The starting design was a helical minibinder directed at an LppA-like lipoprotein from Thermomonosporaceae.

Target sequence: MKVTRICALVLALGSGCAHGMTLPEAADRLESDSRGVLAEGARRLGAPGARPRIVFNDRHPCGGGRSRRLLRGTVPLRHGPDPRVDLDNATDVTIGLARARGYRLERPPAITRKFRTFTMAREGSIVRMVVQLHGGHHSSMRIDASTVCLPGA

Starting binder sequence: MSERSREIHAQILYVILQMLDAGVSASTIAAIIEAFVGDADELTEAQKRRLLRKLRRELRRAERRRARQ

The predicted pose of the binder on its target:
Amino acid sequence: MKVTRICALVLALGSGCAHGMTLPEAADRLESDSRGVLAEGARRLGAPGARPRIVFNDRHPCGGGRSRRLLRGTVPLRHGPDPRVDLDNATDVTIGLARARGYRLERPPAITRKFRTFTMAREGSIVRMVVQLHGGHHSSMRIDASTVCLPGA
Amino acid sequence: MSERSREIHAQILYVILQMLDAGVSASTIAAIIEAFVGDADELTEAQKRRLLRKLRRELRRAERRRARQ
């Protein structure tokens, strides 16, 4: 019985970090990561003069004294004659930028000729980015980032 | 075709759930689904209609489950 209690304590200490983040900490992480991916995305993939645009960055109530942070950002992308080539490159670059920040690709991207969409997650999915890449004449990257519902402001 | 349709269904269903969790409105998600399925050039129009009906049904189910939380 003593060995079982020691193992449970060790597991609790080892696993508690995944859901120990406060909403301010998770929101800061989400904002920093999203701005970084959008900024580097604009630099590597952007149309001439492209700059990232934050559409919103807001706190939303979840009920029960909990809230979450939601952020949407966009970048106009350059395009050539073949949207598949552009999007394959943009997908690889964007996944790499998110991986450099500790995100993992949760499933293979959804793929059509002019669209890619996928989800990157970190911190046991406390912070998640849904990425949408649109090819063709109005090529763009859109990130919808979110935290889970957490107690706090 | 059937393989491609199943692949798109699985990929998009997961993305639907993630977009809802990210606070994207159901109407915006529906428009994204339509654009994605419409761009799936390997599918016939009948296959696209069938896939859209399935994905819209899944969106409604997911929305109802979220409303219960």
């Amino acid at each position: 019985m003593k060995v079982t209690r020691i193992c449970a304590l060790v597991l609790a200490l080892g696993s508690g970090c995944a859901h120990g983040m406060t909403l301010p900490e998770a929101a800061d992480r989400l904002e920093s990561d999203s701005r970084g991916v959008l900024a580097e995305g604009a630099r590597r993939l952007g149309a001439p003069g492209a700059r990232p645009r934050i559409v919103f960055n807001d706190r939303h109530p979840c009920g029960g004294g909990r809230s979450r942070r939601l952020l949407r950002g966009t970048v106009p992308l350059r395009h050539g004659p073949d949207p598949r080539v552009d999007l394959d490159n943009a997908t690889d670059v964007t996944i790499g930028l998110a991986r450099a920040r500790g995100y993992r690709l949760e499933r293979p991207p959804a793929i059509t000729r002019k669209f890619r969409t996928f989800t990157m997650a970190r911190e046991g999915s406390i912070v998640r980015m849904v990425v949408q890449l649109h090819g063709g004449h109005h090529s763009s990257m859109r990130i919808d980032a979110s935290t889970v519902c957490l107690p706090g402001a | 075709m059937s393989e491609r349709s199943r692949e798109i269904h699985a990929q998009i269903l997961y993305v639907i759930l993630q977009m809802l969790d990210a606070g994207v409105s159901a109407s915006t998600i529906a428009a994204i689904i339509e654009a994605f399925v419409g761009d799936a050039d390997e599918l016939t129009e009948a296959q696209k209609r069938r896939l859209l009906r399935k994905l819209r049904r899944e969106l409604r189910r997911a929305e109802r489950r979220r409303a219960r939380q």

All structures and outcomes here came from a structure prediction model, and real binding may differ.

The binder lay with its first two helices against the target's strands and adjoining loops. Helix 1 ran from target Ala110 past Thr117 and Thr119 to Arg128 and Arg68. Helix 2 covered target Phe115, and binder Asp39 and Asp41 formed salt bridges with target Arg113. This design was the first reference, the best so far, on which each step was built and against which it was judged.

Step 1, Gln11→Gly, removed a helix 1 side chain that rested on target Ala110. The model rated the variant less likely to bind and could not place it confidently. Glycine offers no side chain for packing and tends to destabilize helices, either of which may have mattered.

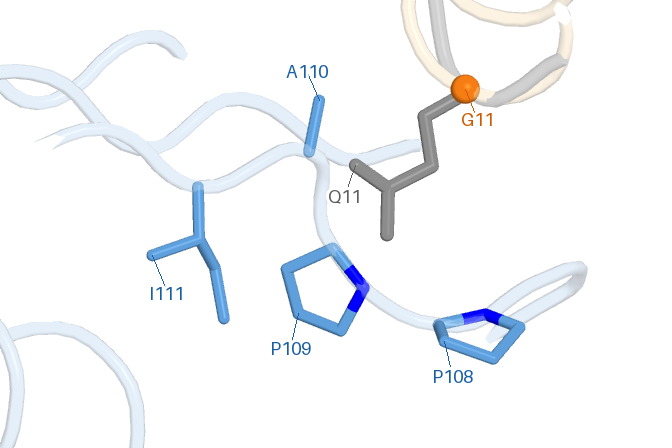
Gln11→Gly, overlaid on the earlier pose near target Ala110 and Ile111, with the old side chain in gray, the new in orange and target residues in blue. These views use one predicted model apiece and draw its polar contacts as dashes; the text goes by what most predictions agree on, which may be fewer bonds.

In step 2, Val15→Lys replaced a helix 1 residue packed against target Thr117. Binding was predicted to be less likely, and no reliable pose emerged. A long, positively charged side chain may fit poorly on this arginine-rich face.

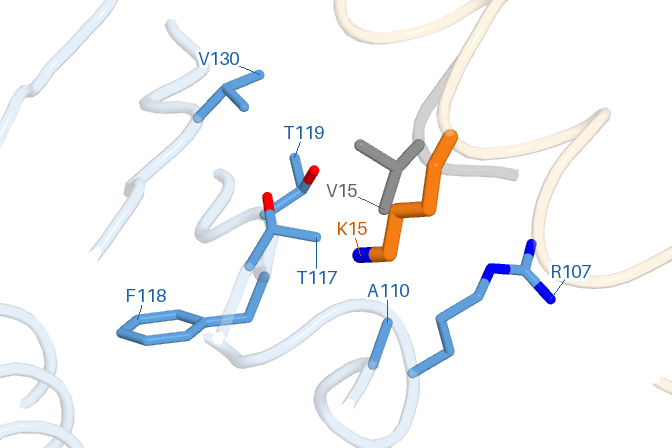
Val15→Lys near target Thr117, Phe118 and Thr119.

Step 3 was Gln18→Ile/Ala22→His, both in helix 1. Gln18 had contacted target Thr119 and hydrogen-bonded to Arg128, while Ala22 only grazed target Arg68, Leu70, Asp144 and Ser146. The pair was less likely to bind, by the model, and its placement was uncertain. Losing the hydrogen bond or crowding position 22 could each have been responsible.

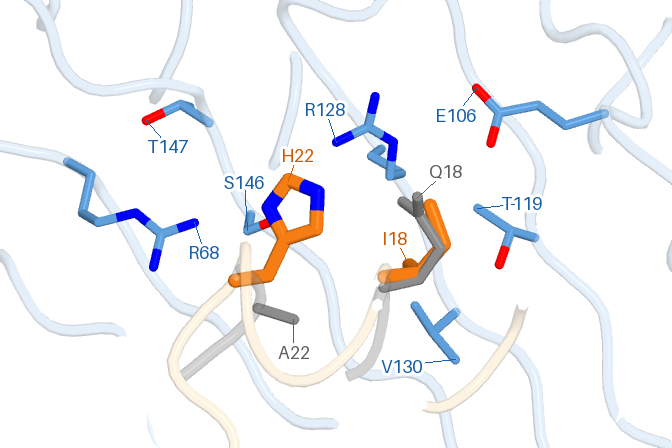
Gln18→Ile/Ala22→His, overlaid on the earlier pose near target Thr119, Arg128 and Ser146.

Step 4 changed that loosely engaged alanine alone, as Ala22→Leu. The predicted likelihood of binding was about the same, and the reference stood. Leucine reached target Val130 and Ser146, and binder Ile32 met target Phe115, but the added packing brought no evident benefit.

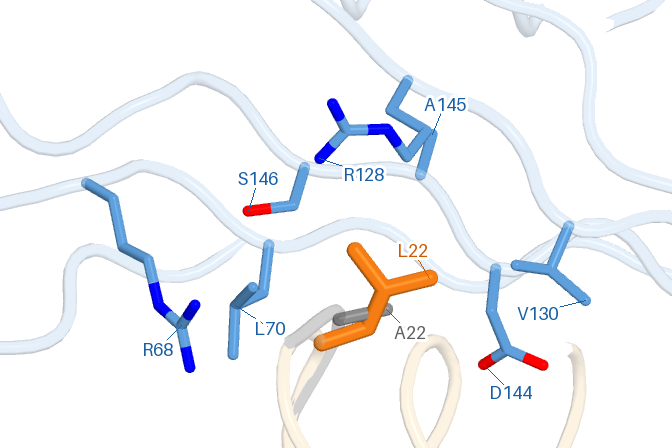
Ala22→Leu near target Val130 and Ser146.

Step 5, Gln18→Leu, altered the neighbor of target Thr119 and Arg128 on its own. The model found binding less likely and settled on no pose. Leucine is close to glutamine in size but cannot accept a hydrogen bond from arginine, which suggested a need for polarity here.

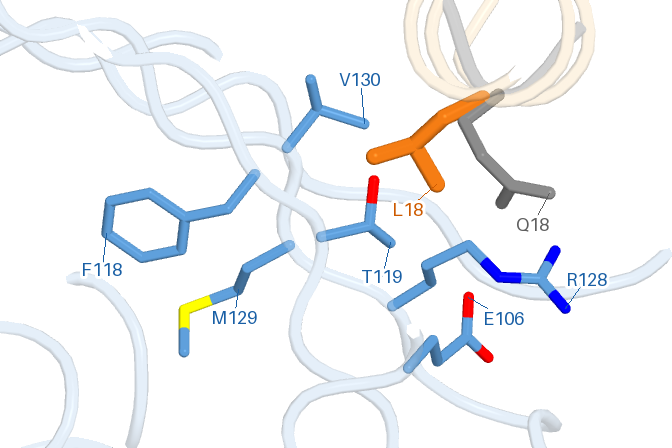
Gln18→Leu, overlaid on the earlier pose near target Thr119 and Arg128.

Step 6 returned to the contact with target Ala110 through Gln11→Leu. This variant was computed to be less likely to bind, with no dependable pose. Leucine is bulky and favors helices, so the results at position 11 together pointed to glutamine's particular shape or polarity.

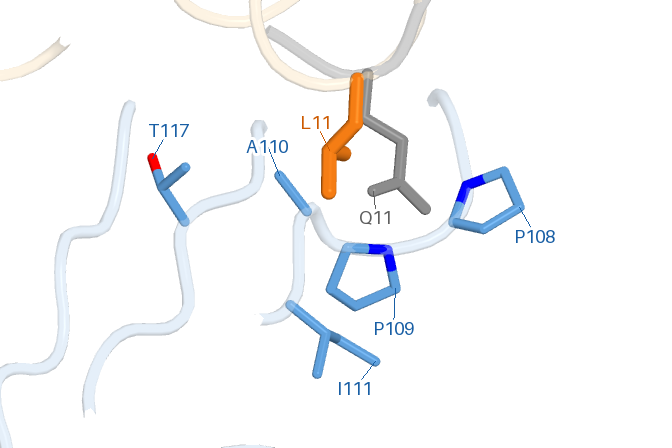
Gln11→Leu, overlaid on the earlier pose near target Ala110 and Ile111.

Step 7, Ala22→Val, placed a branched side chain where alanine had scarcely reached the target. By the model, the design was more likely to bind, and it became the reference. Val22 packed against target Arg128, Val130, Asp144 and Ser146. Its compact shape apparently filled this space better than either alanine or the longer leucine.

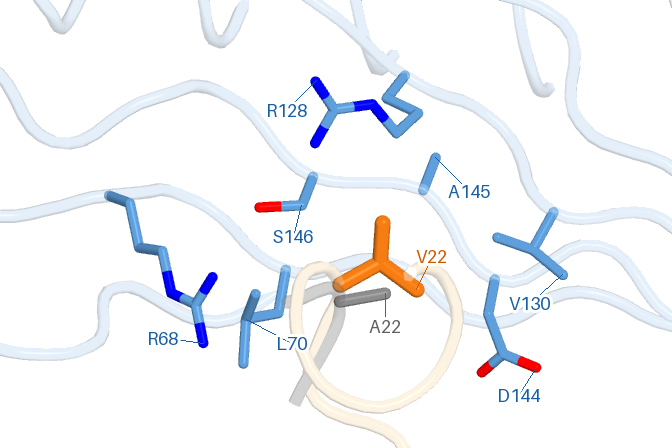
Ala22→Val among target Arg128, Val130, Asp144 and Ser146.

In step 8, Phe36→Met replaced a helix 2 ring that lay on target Ala110, Ile111, Thr112 and Phe115. The prediction made binding more likely, and the mutation was carried forward. Of those partners, methionine kept only Phe115, while binder Gln11 gained packing on Ile111 and Thr112 and a hydrogen bond to the Ile111 backbone. Binder Gln18 lost its contacts with Thr119 and Arg128, and Val22 left Ser146. The flexible methionine may have let the helices settle differently, although these mixed changes did not clearly explain the gain.

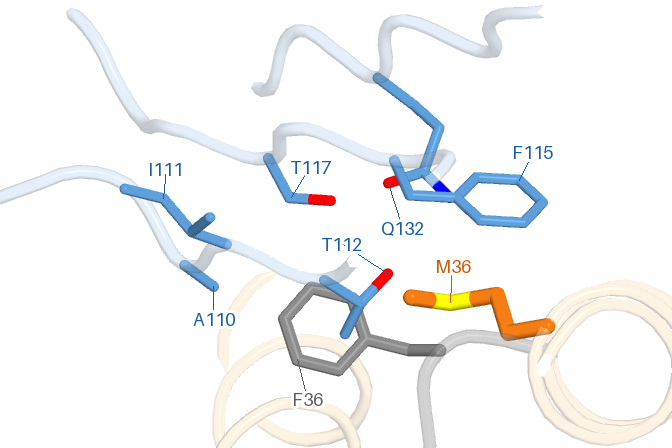
Phe36→Met near target Ala110, Thr112 and Phe115.

Step 9, Val15→Gln, revisited the residue lying on target Thr117. The model judged this design far more likely to bind, making it the new reference. Gln15 kept Thr117, reached Phe118 and hydrogen-bonded to Thr119. Binder Gln18 regained Thr119 and Arg128, and Arg4 bonded to the target Ile111 backbone as Gln11 gave up its recent contacts. A long, neutral amide seemed to suit this threonine-bearing strand, offering a hydrogen bond that valine could not make, without lysine's charge.

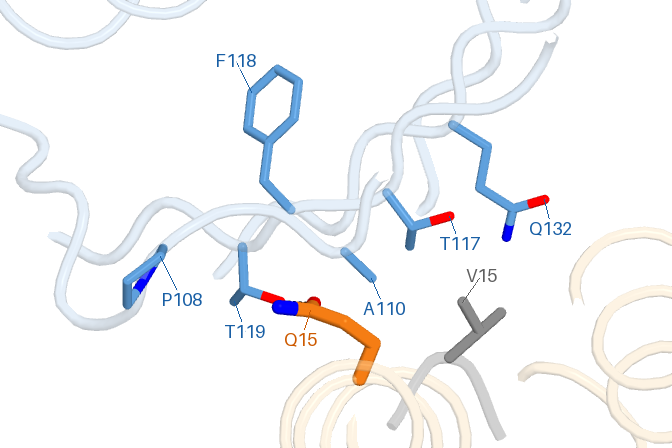
Val15→Gln near target Thr117, Phe118 and Thr119.

Step 10, Gln18→Glu, put a charge on the residue that touched target Thr119 and bonded to Arg128. Modelled binding became less likely. Glutamate retained Thr119 and formed a salt bridge with Arg128, but it also sat close to target Glu106, and binder Val22 lost a contact with target Ala145. Repulsion from Glu106 probably outweighed the salt bridge.

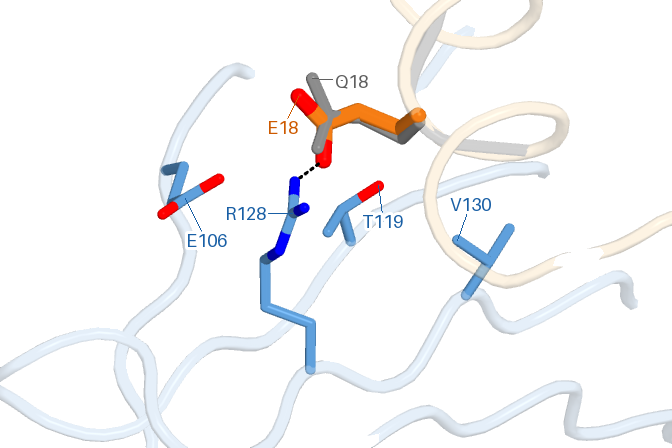
Gln18→Glu near target Glu106, Thr119 and Arg128.

Step 11, Gln18→Ile/Asp21→Ser, changed two helix 1 partners of target Arg128. Gln18 had supplied a hydrogen bond and Asp21 a salt bridge, with Asp21 also making a backbone hydrogen bond with target Arg68. The variant was far less likely to bind, according to the model, and had no trustworthy pose. Weakening both links to Arg128 was a plausible cause, though their shares could not be separated.

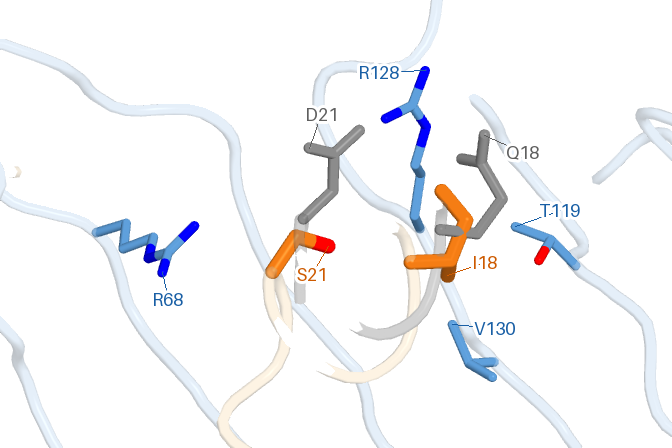
Gln18→Ile/Asp21→Ser near target Arg68 and Arg128.

Step 12, Gln15→Thr/Gln18→Arg, replaced the glutamines bonded to target Thr119 and Arg128, respectively. The model rated binding far less likely. Thr15 touched only Thr117, and Arg18, though still on Thr119, brought its positive charge near Arg128. Binder Ile32 gained target Phe115, but Ala35 lost it, Met36 lost a contact it had by then made with Ala110, and Val22 left Ala145. The missing hydrogen bonds and the repulsion may both have contributed.

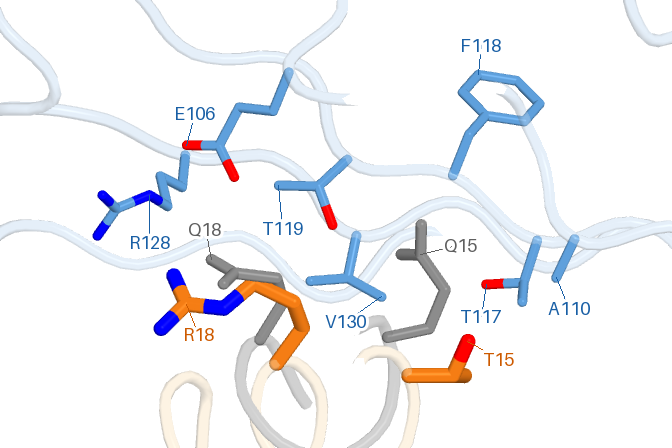
Gln15→Thr/Gln18→Arg near target Thr117, Thr119 and Arg128.

Step 13, Gln18→Tyr, introduced an aromatic ring at the contact with target Thr119 and Arg128. This design was predicted less likely to bind. The pose shifted, with tyrosine hydrogen-bonding to target Glu106 and packing on it and Arg107. Binder Gln15 reached Ala110, and Val22 and Gly23 gained backbone hydrogen bonds with Arg128 and Arg68, but Arg4, Gln11 and Tyr14 lost contacts with target Ile111, Ala110 and Arg107, respectively. The ring was perhaps too large for the original arrangement.

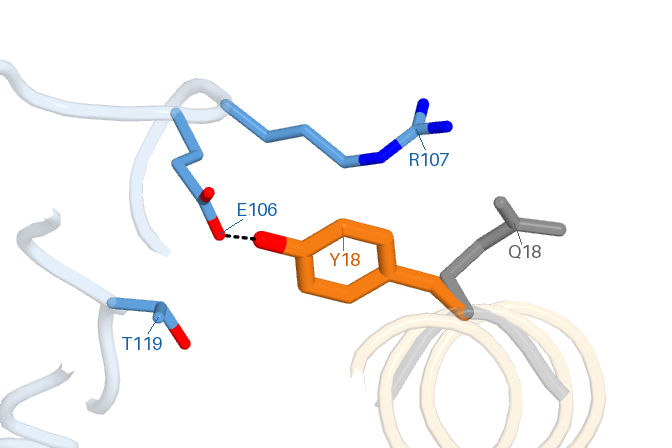
Gln18→Tyr, with the old binder overlaid on the new pose, near target Glu106, Arg107 and Thr119.

In step 14, Gly23→Pro altered a residue in the loop after helix 1 that only brushed target Arg68 and Leu70. Binding was far less likely in the model, which could not position the binder reliably. Glycine permits backbone angles that proline forbids, so the turn between the helices may have been distorted.

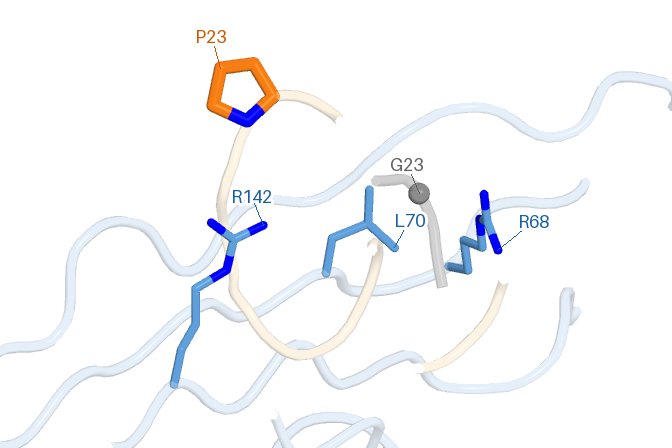
Gly23→Pro, overlaid on the earlier pose near target Arg68 and Leu70.

Step 15, Met36→Val, shortened a side chain that by now lay on target Ala110, Thr112 and Phe115. The computed result was a design far less likely to bind. Valine reached only Phe115. Taken with step 8, this suggested that the site needed reach and was better served by a flexible chain than by a rigid ring.

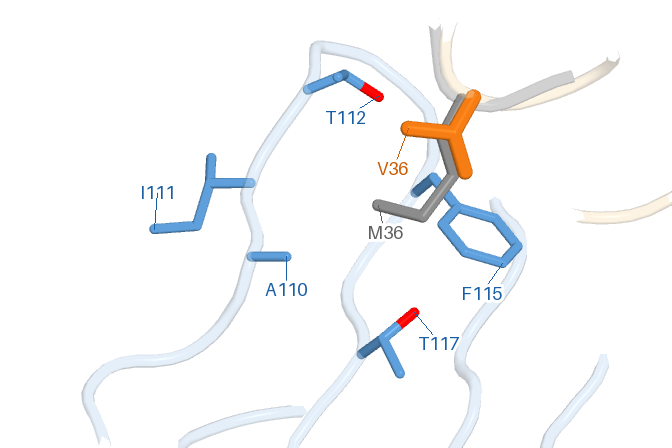
Met36→Val near target Ala110, Thr112 and Phe115.

Step 16 was His9→Tyr/Thr28→Glu. His9, in helix 1, had no lasting target contact, and Thr28, in helix 2, barely reached target Arg142. The model found the pair more likely to bind, and both mutations entered the reference. Glu28 formed salt bridges with target Arg72 and Arg142, whereas Tyr9 remained unengaged. Binder Tyr14 gained packing on target Glu106 and Met19 on Thr117, while Val22 lost Ala145. The salt bridges were the likeliest explanation, but neither mutation was tested alone.

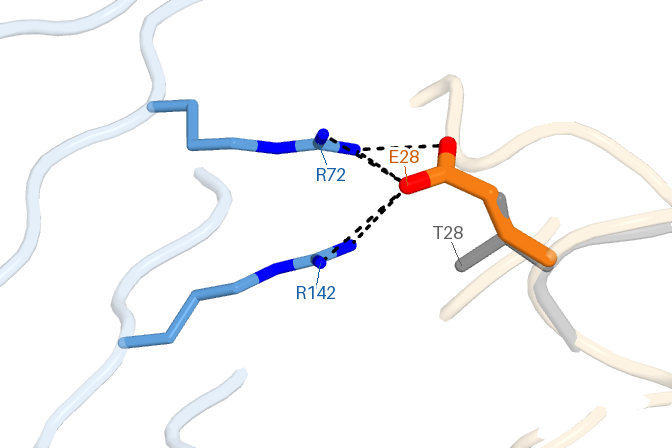
Thr28→Glu near target Arg72 and Arg142.

Step 17, Arg4→Lys, changed the residue near the start of helix 1 that bonded to the target Ile111 backbone. The design was about as likely to bind as before, by the model, and was not adopted. Lysine made no persistent contact, implying that this hydrogen bond contributed little.

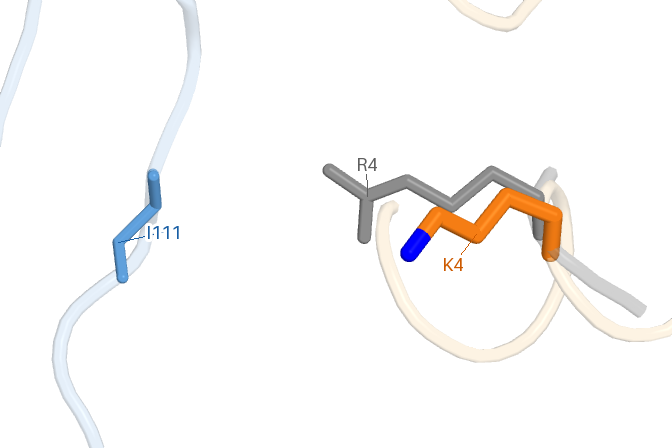
Arg4→Lys near target Ile111.

Step 18 was Gln15→Thr/Val22→Tyr. Gln15 had spanned target Thr117 to Thr119, and Val22 had nestled among Arg128, Val130, Asp144 and Ser146. The prediction left the variant far less likely to bind and without a settled pose. Threonine may have been too short to bond to Thr119 and tyrosine too large for the valine's site, but the effects were not separated.

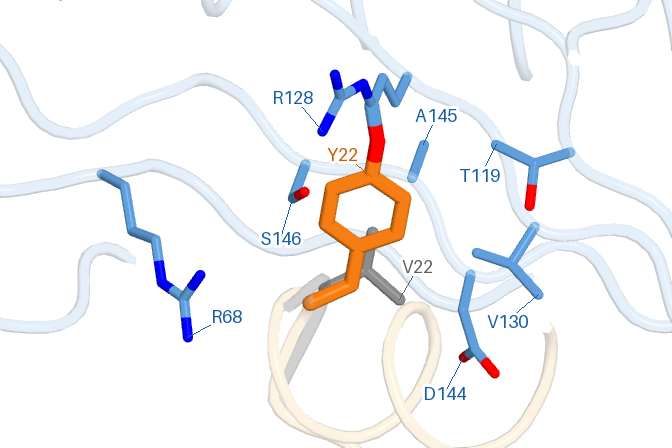
Val22→Tyr near target Arg128, Val130, Asp144 and Ser146.

The best design was therefore that of step 16, carrying His9→Tyr/Val15→Gln/Ala22→Val/Thr28→Glu/Phe36→Met. The model placed it confidently and rated it far more likely to bind than the starting design.

Final binder sequence: MSERSREIYAQILYQILQMLDVGVSASEIAAIIEAMVGDADELTEAQKRRLLRKLRRELRRAERRRARQ

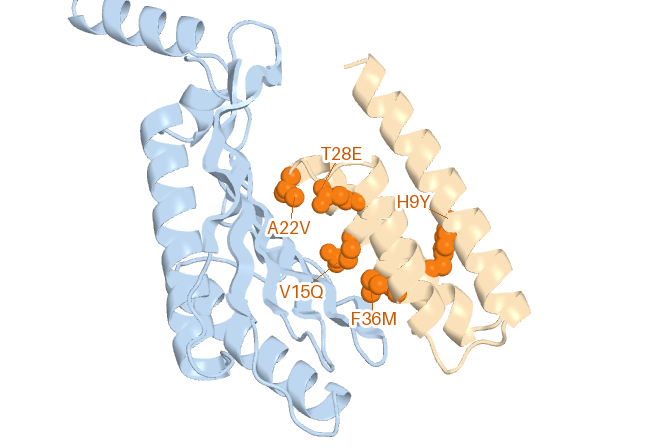
The final complex, with the target in pale blue, the binder in pale orange and side chains differing from the start as orange spheres.

For this target, the predictions favored neutral amides along binder helix 1: Gln11 on target Ala110, Gln15 bonding to Thr119, and Gln18 bonding to Arg128 without placing a charge near Glu106. They favored a compact valine at position 22 against target Val130 and its neighbors, a long, flexible methionine at 36 against Phe115, and glycine over proline at 23. Acidic side chains complemented the surrounding target arginines, with Asp21 at Arg128, Glu28 at Arg72 and Arg142, and Asp39 and Asp41 at Arg113, although none was tested in isolation. The predictions disfavored glycine or leucine at 11, lysine at 15, valine at 36 and every replacement tried at 18. Designs with large rings at 22 or threonine at 15 also fared poorly, but these were seen only alongside another mutation.